The target is a magnesium transporter from Gammaproteobacteria: MIYLIFTPEGFAEAQADILEDKAALWINNNLLSPEQLASLSAHDINVSFLPNLIDARDEKAIIAALEYVETQSPKEEILVEYP

The starting binder is a nanobody, numbered sequentially along its chain: EVQLVESGGGVVQPGGSLRLSCAASGFTSGIYLMYWYRQAAGIERELIASIGLLGATYYVDSVKGRFTISRDNSENTMYLQMNSLRAEDTGLYYCARKEYSRSPSFGALATSIEYWGQGTLVTVSS

All structures and outcomes here are computed predictions, and none has been confirmed by experiment.

What happens when A108G and T111S are made together in the binder's CDR3 loop? A108 rests against target strand residue L79, while T111 only grazes the target's E70 and I78.

The mutant is predicted to bind far more tightly and becomes the reference, the design on which further mutations are made and judged. G108 makes little contact, but S111 hydrogen-bonds to the backbone of target I78, and the binder's R102, F106 and G107 gain contacts too. The loop probably sits better along the target strand, though this pair alone cannot show which mutation is responsible.

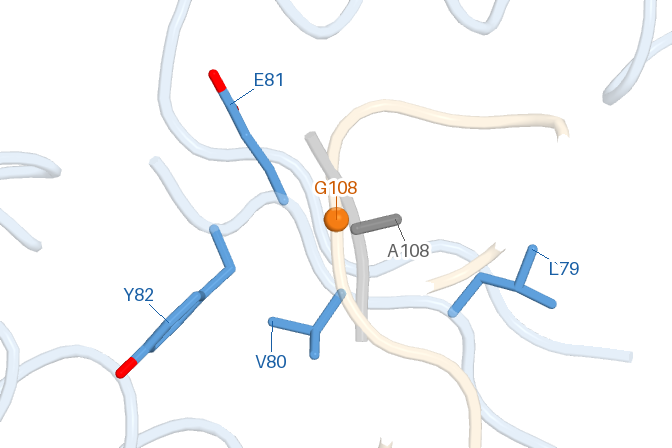
A108G beside target L79, V80, E81 and Y82, with the old side chain in gray, the new one in orange and target residues in blue. Dashes in these pictures mark polar contacts in a single prediction; a bond that most other predictions lack is treated as absent in the text.

What does L109S do? In CDR3, L109 pairs its backbone with that of target V80 and lays its side chain against V80 and Y82.

The result is a predicted loss, so leucine stays. S109 holds no lasting contact, and the binder's Y100 loses its hydrogen bond to target E70. A small polar side chain seems unable to replace leucine on this hydrophobic patch.

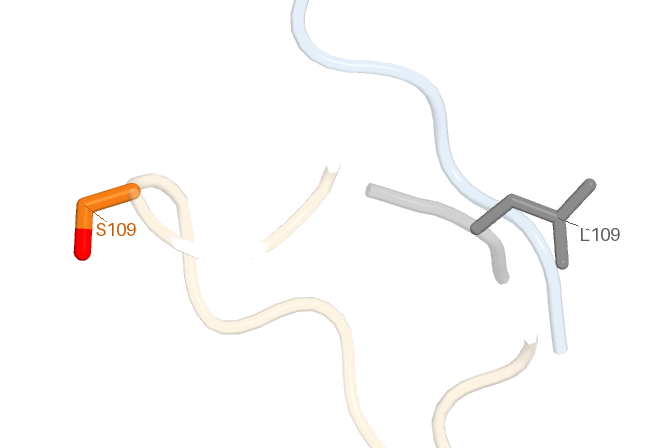
L109S, with the old binder laid onto the new pose and no target residue near enough to draw.

How does L33H in CDR1 fare? L33 lies against E67 and E70 on a target helix.

This mutant is superior by the score and becomes the reference, carrying A108G and T111S with it. H33 touches the same glutamates, while the binder's G55 gains a backbone hydrogen bond to target E67 and its A110 meets target L79. A polar ring plausibly suits these acidic neighbors better than leucine does, although histidine shows no hydrogen bond of its own to them.

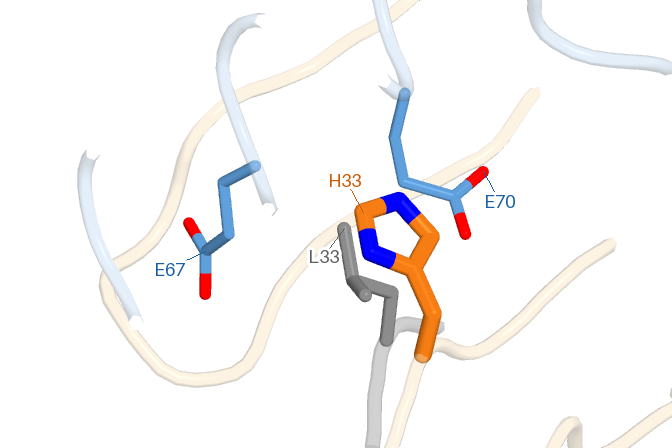
L33H beside target E67 and E70.

What follows from Y100F, which removes a hydroxyl group in CDR3? Y100 leans on target L66 and hydrogen-bonds to target E70.

A large predicted loss follows. F100 still touches L66, but the bond to E70 is gone, as is the one between the binder's G107 and target E13. Since the ring is retained, the hydroxyl's bond to the glutamate is the likely source of tyrosine's advantage.

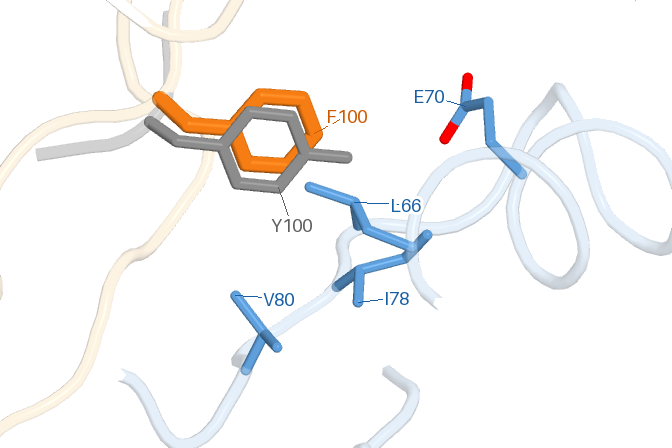
Y100F among target L66, E70, I78 and V80.

What is the effect of adding a large ring with G108Y? G108 only brushes target V80, E81 and Y82.

The score is essentially unchanged, and the reference keeps glycine. Y108 reaches target I5, A14, L79, V80 and E81 and hydrogen-bonds to the backbone of G10. However, the binder's F106 gives up I5 and A14, so the two rings may simply compete for one surface.

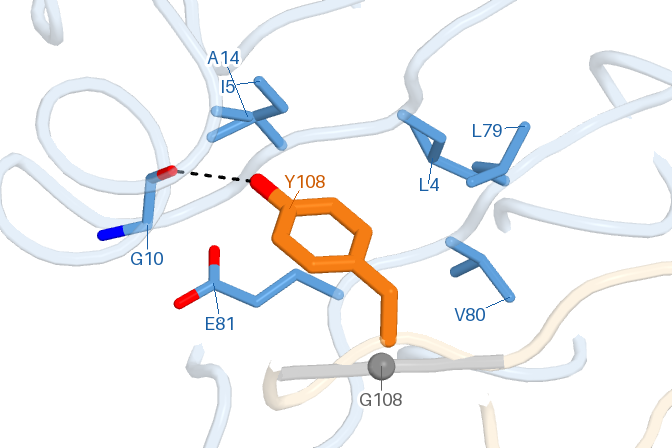
G108Y with target L4, I5, G10, A14, L79, V80 and E81.

How does Y58F in CDR2 compare with the reference? Y58 sits against target T71 and P74.

It is predicted to bind more weakly. F58 keeps both partners, and the only contact lost is elsewhere, between binder A110 and target L79. Tyrosine shows no hydrogen bond to the target here, so the contacts do not readily explain the result.

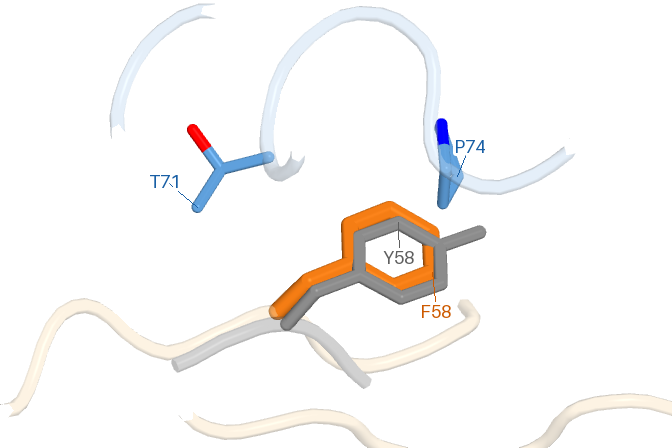
Y58F beside target T71 and P74.

What if G108P is combined with L109S? G108 skims target V80, E81 and Y82, while L109 contacts V80 and Y82 and bonds to V80 through its backbone.

The pair is far inferior by the score, and no reliable bound arrangement emerges. Serine is already unfavorable alone, and proline may add strain by restricting the loop's backbone, but its share cannot be separated.

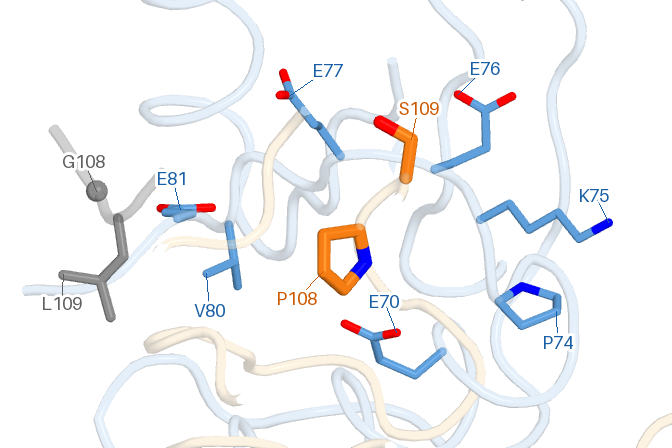
G108P and L109S laid onto the earlier design's pose, with target E70, P74, K75, E76, E77, V80 and E81.

How does L109S alone behave now that the reference carries H33? L109 has the same hold on target V80 and Y82 as before.

This time the predicted loss is large. S109 again has no stable partner, and the binder's R102 and G107 lose their hydrogen bonds to the backbone of target Y82. Leucine appears to anchor the surrounding loop as well as making its own contacts.

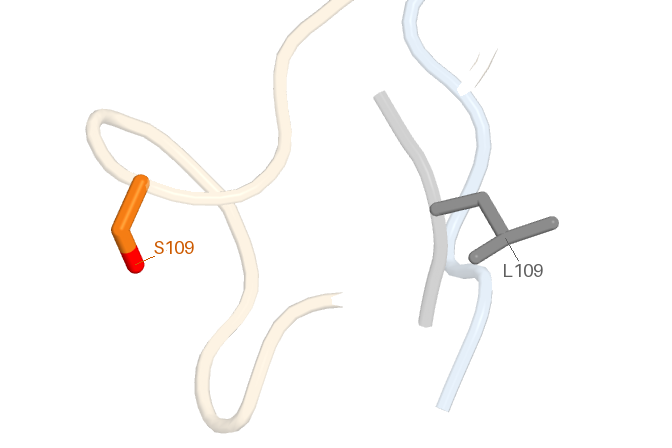
L109S, with the previous binder superposed on the new pose and no target residue within drawing range.

What comes of Y58T, which trades the ring for a short side chain bearing a hydroxyl? Y58 spans target T71 and P74.

The mutant is inferior by the score. T58 reaches only T71, and binder G55 loses its bond to target E67. Shorter reach may contribute, and since phenylalanine also falls short, neither a ring nor a hydroxyl alone seems to match tyrosine.

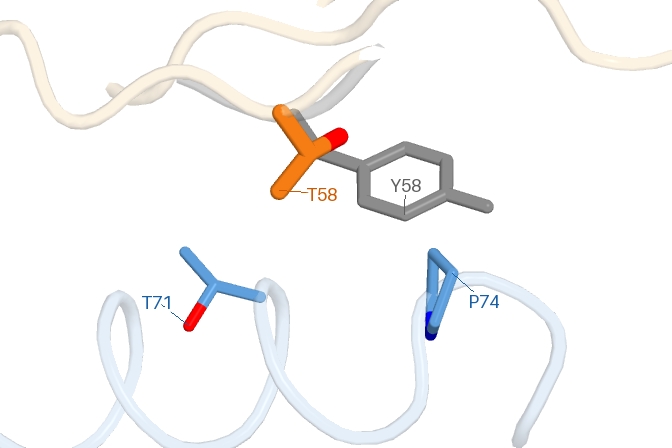
Y58T beside target T71 and P74.

How does the CDR3 mutation F106L turn out? F106 nestles among target I5, A14, L79, V80 and E81.

It is predicted to bind far more weakly. L106 keeps A14, L79 and E81 and picks up target G10 and E13, including a backbone hydrogen bond to E13, but leaves I5 and V80. The binder's R102, G107 and A110 also lose contacts. The broad aromatic ring probably fills this hydrophobic space between helix and strands better than leucine can.

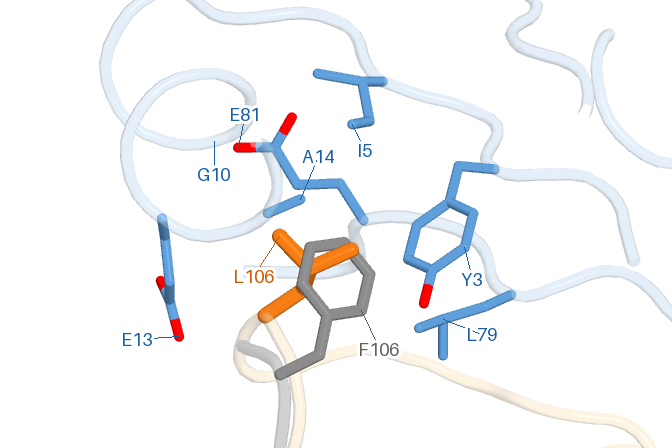
F106L among target Y3, I5, G10, E13, A14, L79 and E81.

What do H33F and L109S do together? H33 touches target E67 and E70, and L109 lies on target V80 and Y82.

They bring a large predicted loss. F33 adds contact with target L66, but S109 merely grazes target L79, and hydrogen bonds to target Y82 disappear again. L109S alone is enough for a loss of this kind, so little can be inferred about phenylalanine.

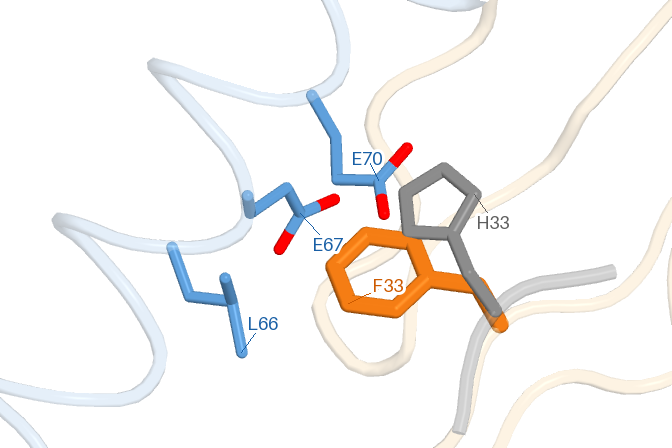
H33F beside target L66, E67 and E70.

Where does the pairing of A56S with S111T stand? A56, in CDR2, touches target E67 and bonds to it through the backbone, while S111 bonds to the backbone of target I78.

By the score it is far inferior. S56 still hydrogen-bonds to E67, but T111 loses the bonding to I78, and the binder's G107, L109 and A110 each lose contact. This pattern suggests a disturbed CDR3, though the pair does not isolate either mutation.

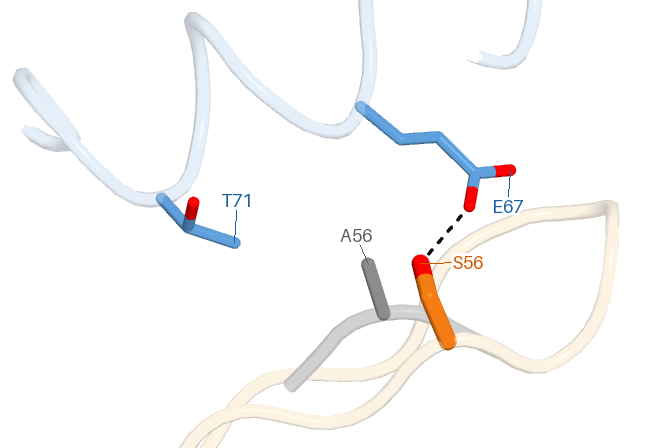
A56S beside target E67 and T71.

What about Y32S with H33F, both in CDR1? Y32 has no persistent contact with the target, and H33 meets target E67 and E70.

Weaker binding is predicted. S32 also stays clear of the target, F33 adds target L66, and binder A110 loses target L79. The cause could be a nonpolar ring beside the glutamates or lost support within CDR1; the contacts do not settle it.

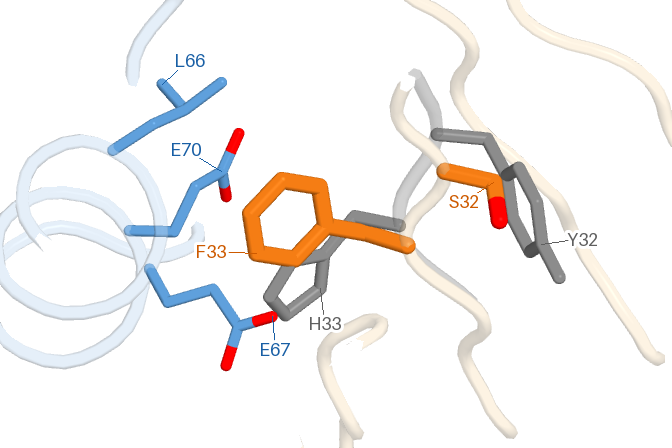
H33F and Y32S with target L66, E67 and E70.

What results from L53N in CDR2? L53 engages target E67 through a backbone hydrogen bond.

The mutant is predicted to bind much more weakly. N53 keeps that bond, yet binder G55 loses its bond to E67 and binder R102 its bond to target P83. Direct contacts at this position do not explain the drop, but leucine may help hold CDR2 in shape.

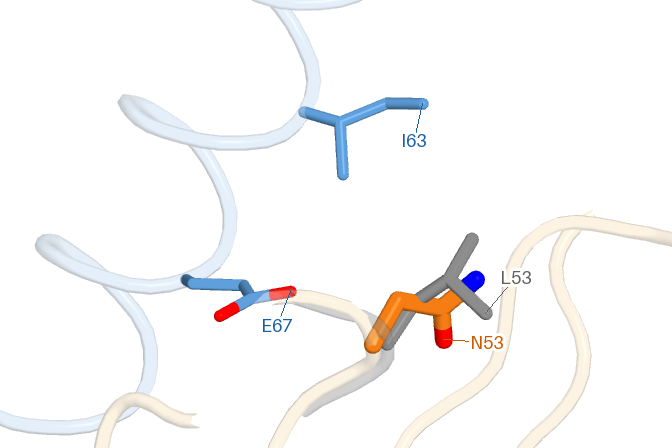
L53N beside target I63 and E67.

How does A56G fare alongside L109S? A56 touches and bonds to target E67, while L109 engages target V80 and Y82.

The predicted loss is large. G56 scarcely reaches E67, S109 has no steady partner, and binder K98 loses its salt bridge to target E70. New contacts, including a salt bridge from binder R102 to target E59, apparently do not compensate. With L109S present, the effect of glycine remains unknown.

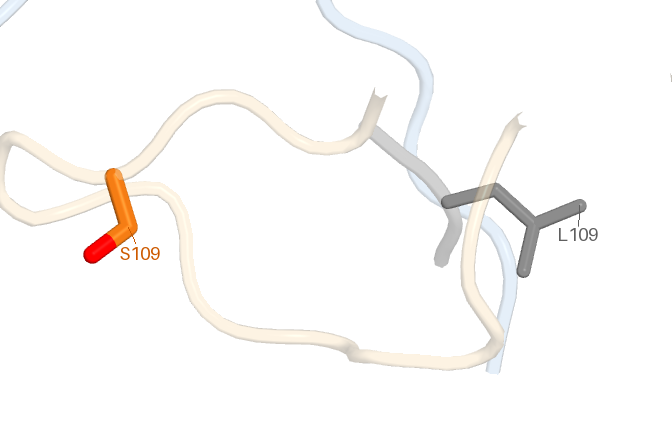
L109S, with the old binder overlaid on the new pose and no target residue close enough to show.

What happens with two valines, L54V and Y100V? L54 covers target I63, A64 and E67 and bonds to E67 through its backbone, while Y100 touches target L66 and bonds to E70.

This mutant is far inferior by the score and cannot be placed on the target with confidence. Both side chains lose reach, and valine lacks the hydroxyl that Y100F suggests is important. The cost of L54V itself is unresolved.

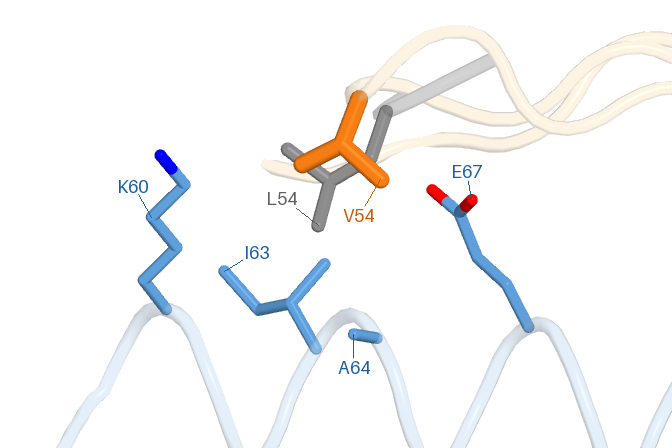
L54V with target K60, I63, A64 and E67.

What do K98Y and G107M do in CDR3? K98 forms a salt bridge with target E70 and bonds to the backbone of target E76, while the backbone of G107 bonds to target E13 and Y82.

Far weaker binding is predicted, with no dependable structure for the complex. Tyrosine removes a positive charge facing an acidic surface, and methionine may crowd a closely fitted stretch of loop. Either or both could be responsible.

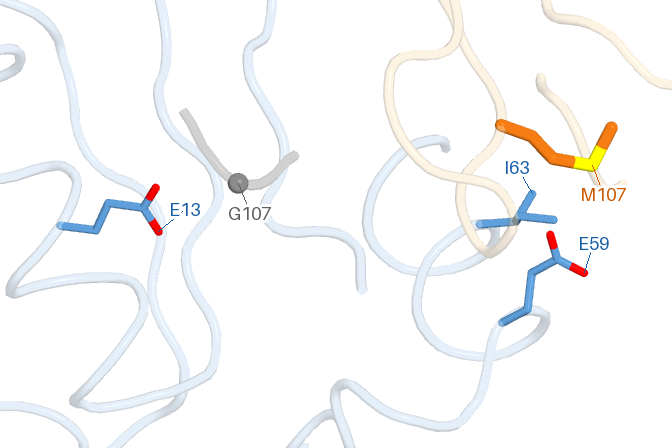
G107M laid onto the earlier design's pose, with target E13, E59 and I63.

What does S111T do by itself, restoring the starting residue? S111 hydrogen-bonds to the backbone of target I78 through both its backbone and its side chain.

It causes a large predicted loss. T111 only brushes target E77 and I78, and the binder's G55, G107 and A110 lose contacts. Threonine retains a hydroxyl, so its extra methyl group probably obstructs the close approach to the strand. This supports a substantial role for T111S in the first mutant's gain.

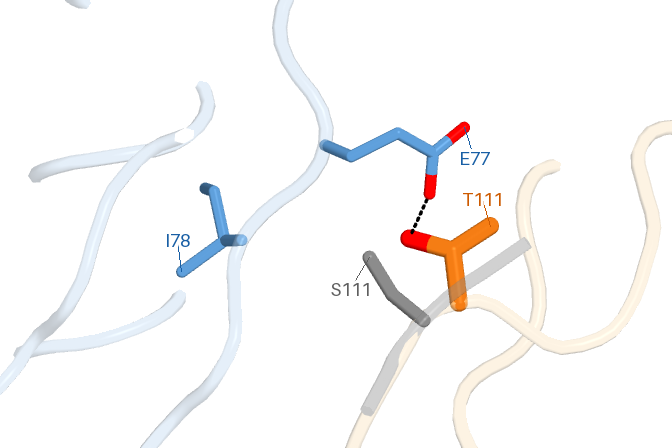
S111T beside target E77 and I78.

How do I31V and S111N compare with the reference? I31, in CDR1, touches target I63 and Y82, and S111 bonds to target I78.

The pair is far inferior by the score. V31 keeps I63 but loses Y82, while N111 makes only glancing contact with target E77 and I78. Asparagine, like threonine, may be too bulky here, though the shorter side chain at position 31 could also contribute.

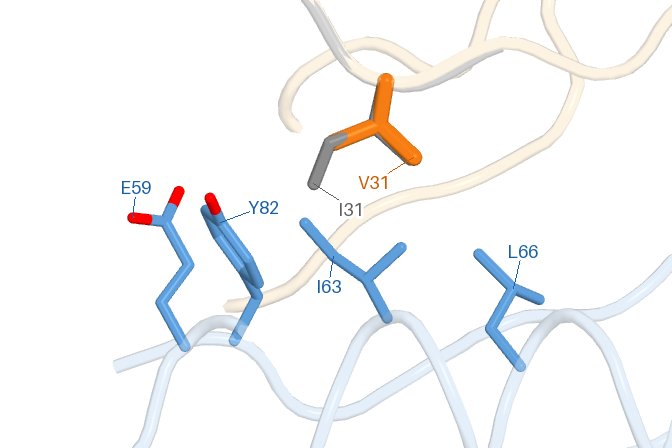
I31V among target E59, I63, L66 and Y82.

The best design overall is the reference carrying L33H, A108G and T111S. It is predicted to bind far more tightly than the start, with moderate confidence in its modelled interface. Its sequence is: EVQLVESGGGVVQPGGSLRLSCAASGFTSGIYHMYWYRQAAGIERELIASIGLLGATYYVDSVKGRFTISRDNSENTMYLQMNSLRAEDTGLYYCARKEYSRSPSFGGLASSIEYWGQGTLVTVSS

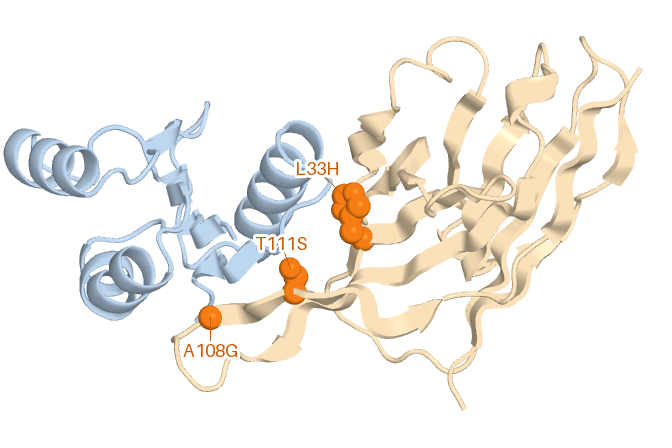
The whole final complex, with the target in pale blue, the binder in pale orange and the side chains that differ from the start as orange spheres.

The predictions favor a binder whose CDR3 lies closely along target residues I78 to Y82. Backbone hydrogen bonds from the binder's G107, L109 and S111 line this stretch, and the preferred side chains are an aromatic phenylalanine at 106, a hydrophobic leucine at 109 and a small serine at 111. Position 108 is more permissive, accepting glycine or tyrosine about equally.

Against the target's acidic helix, they favor polar partners: histidine at binder position 33, a tyrosine hydroxyl at 100, and a CDR2 backbone that bonds to target E67. The binder's K98 and Y35 also engage target E70, though neither is tested alone. Leucine at 53 and tyrosine at 58 are preferred for less evident reasons.

The changes to avoid, by these predictions, are serine at binder position 109, leucine at 106, asparagine at 53, added bulk at 111 and loss of the hydroxyl at 100. Extra contacts seem to offer little when they displace those that already seat the loop.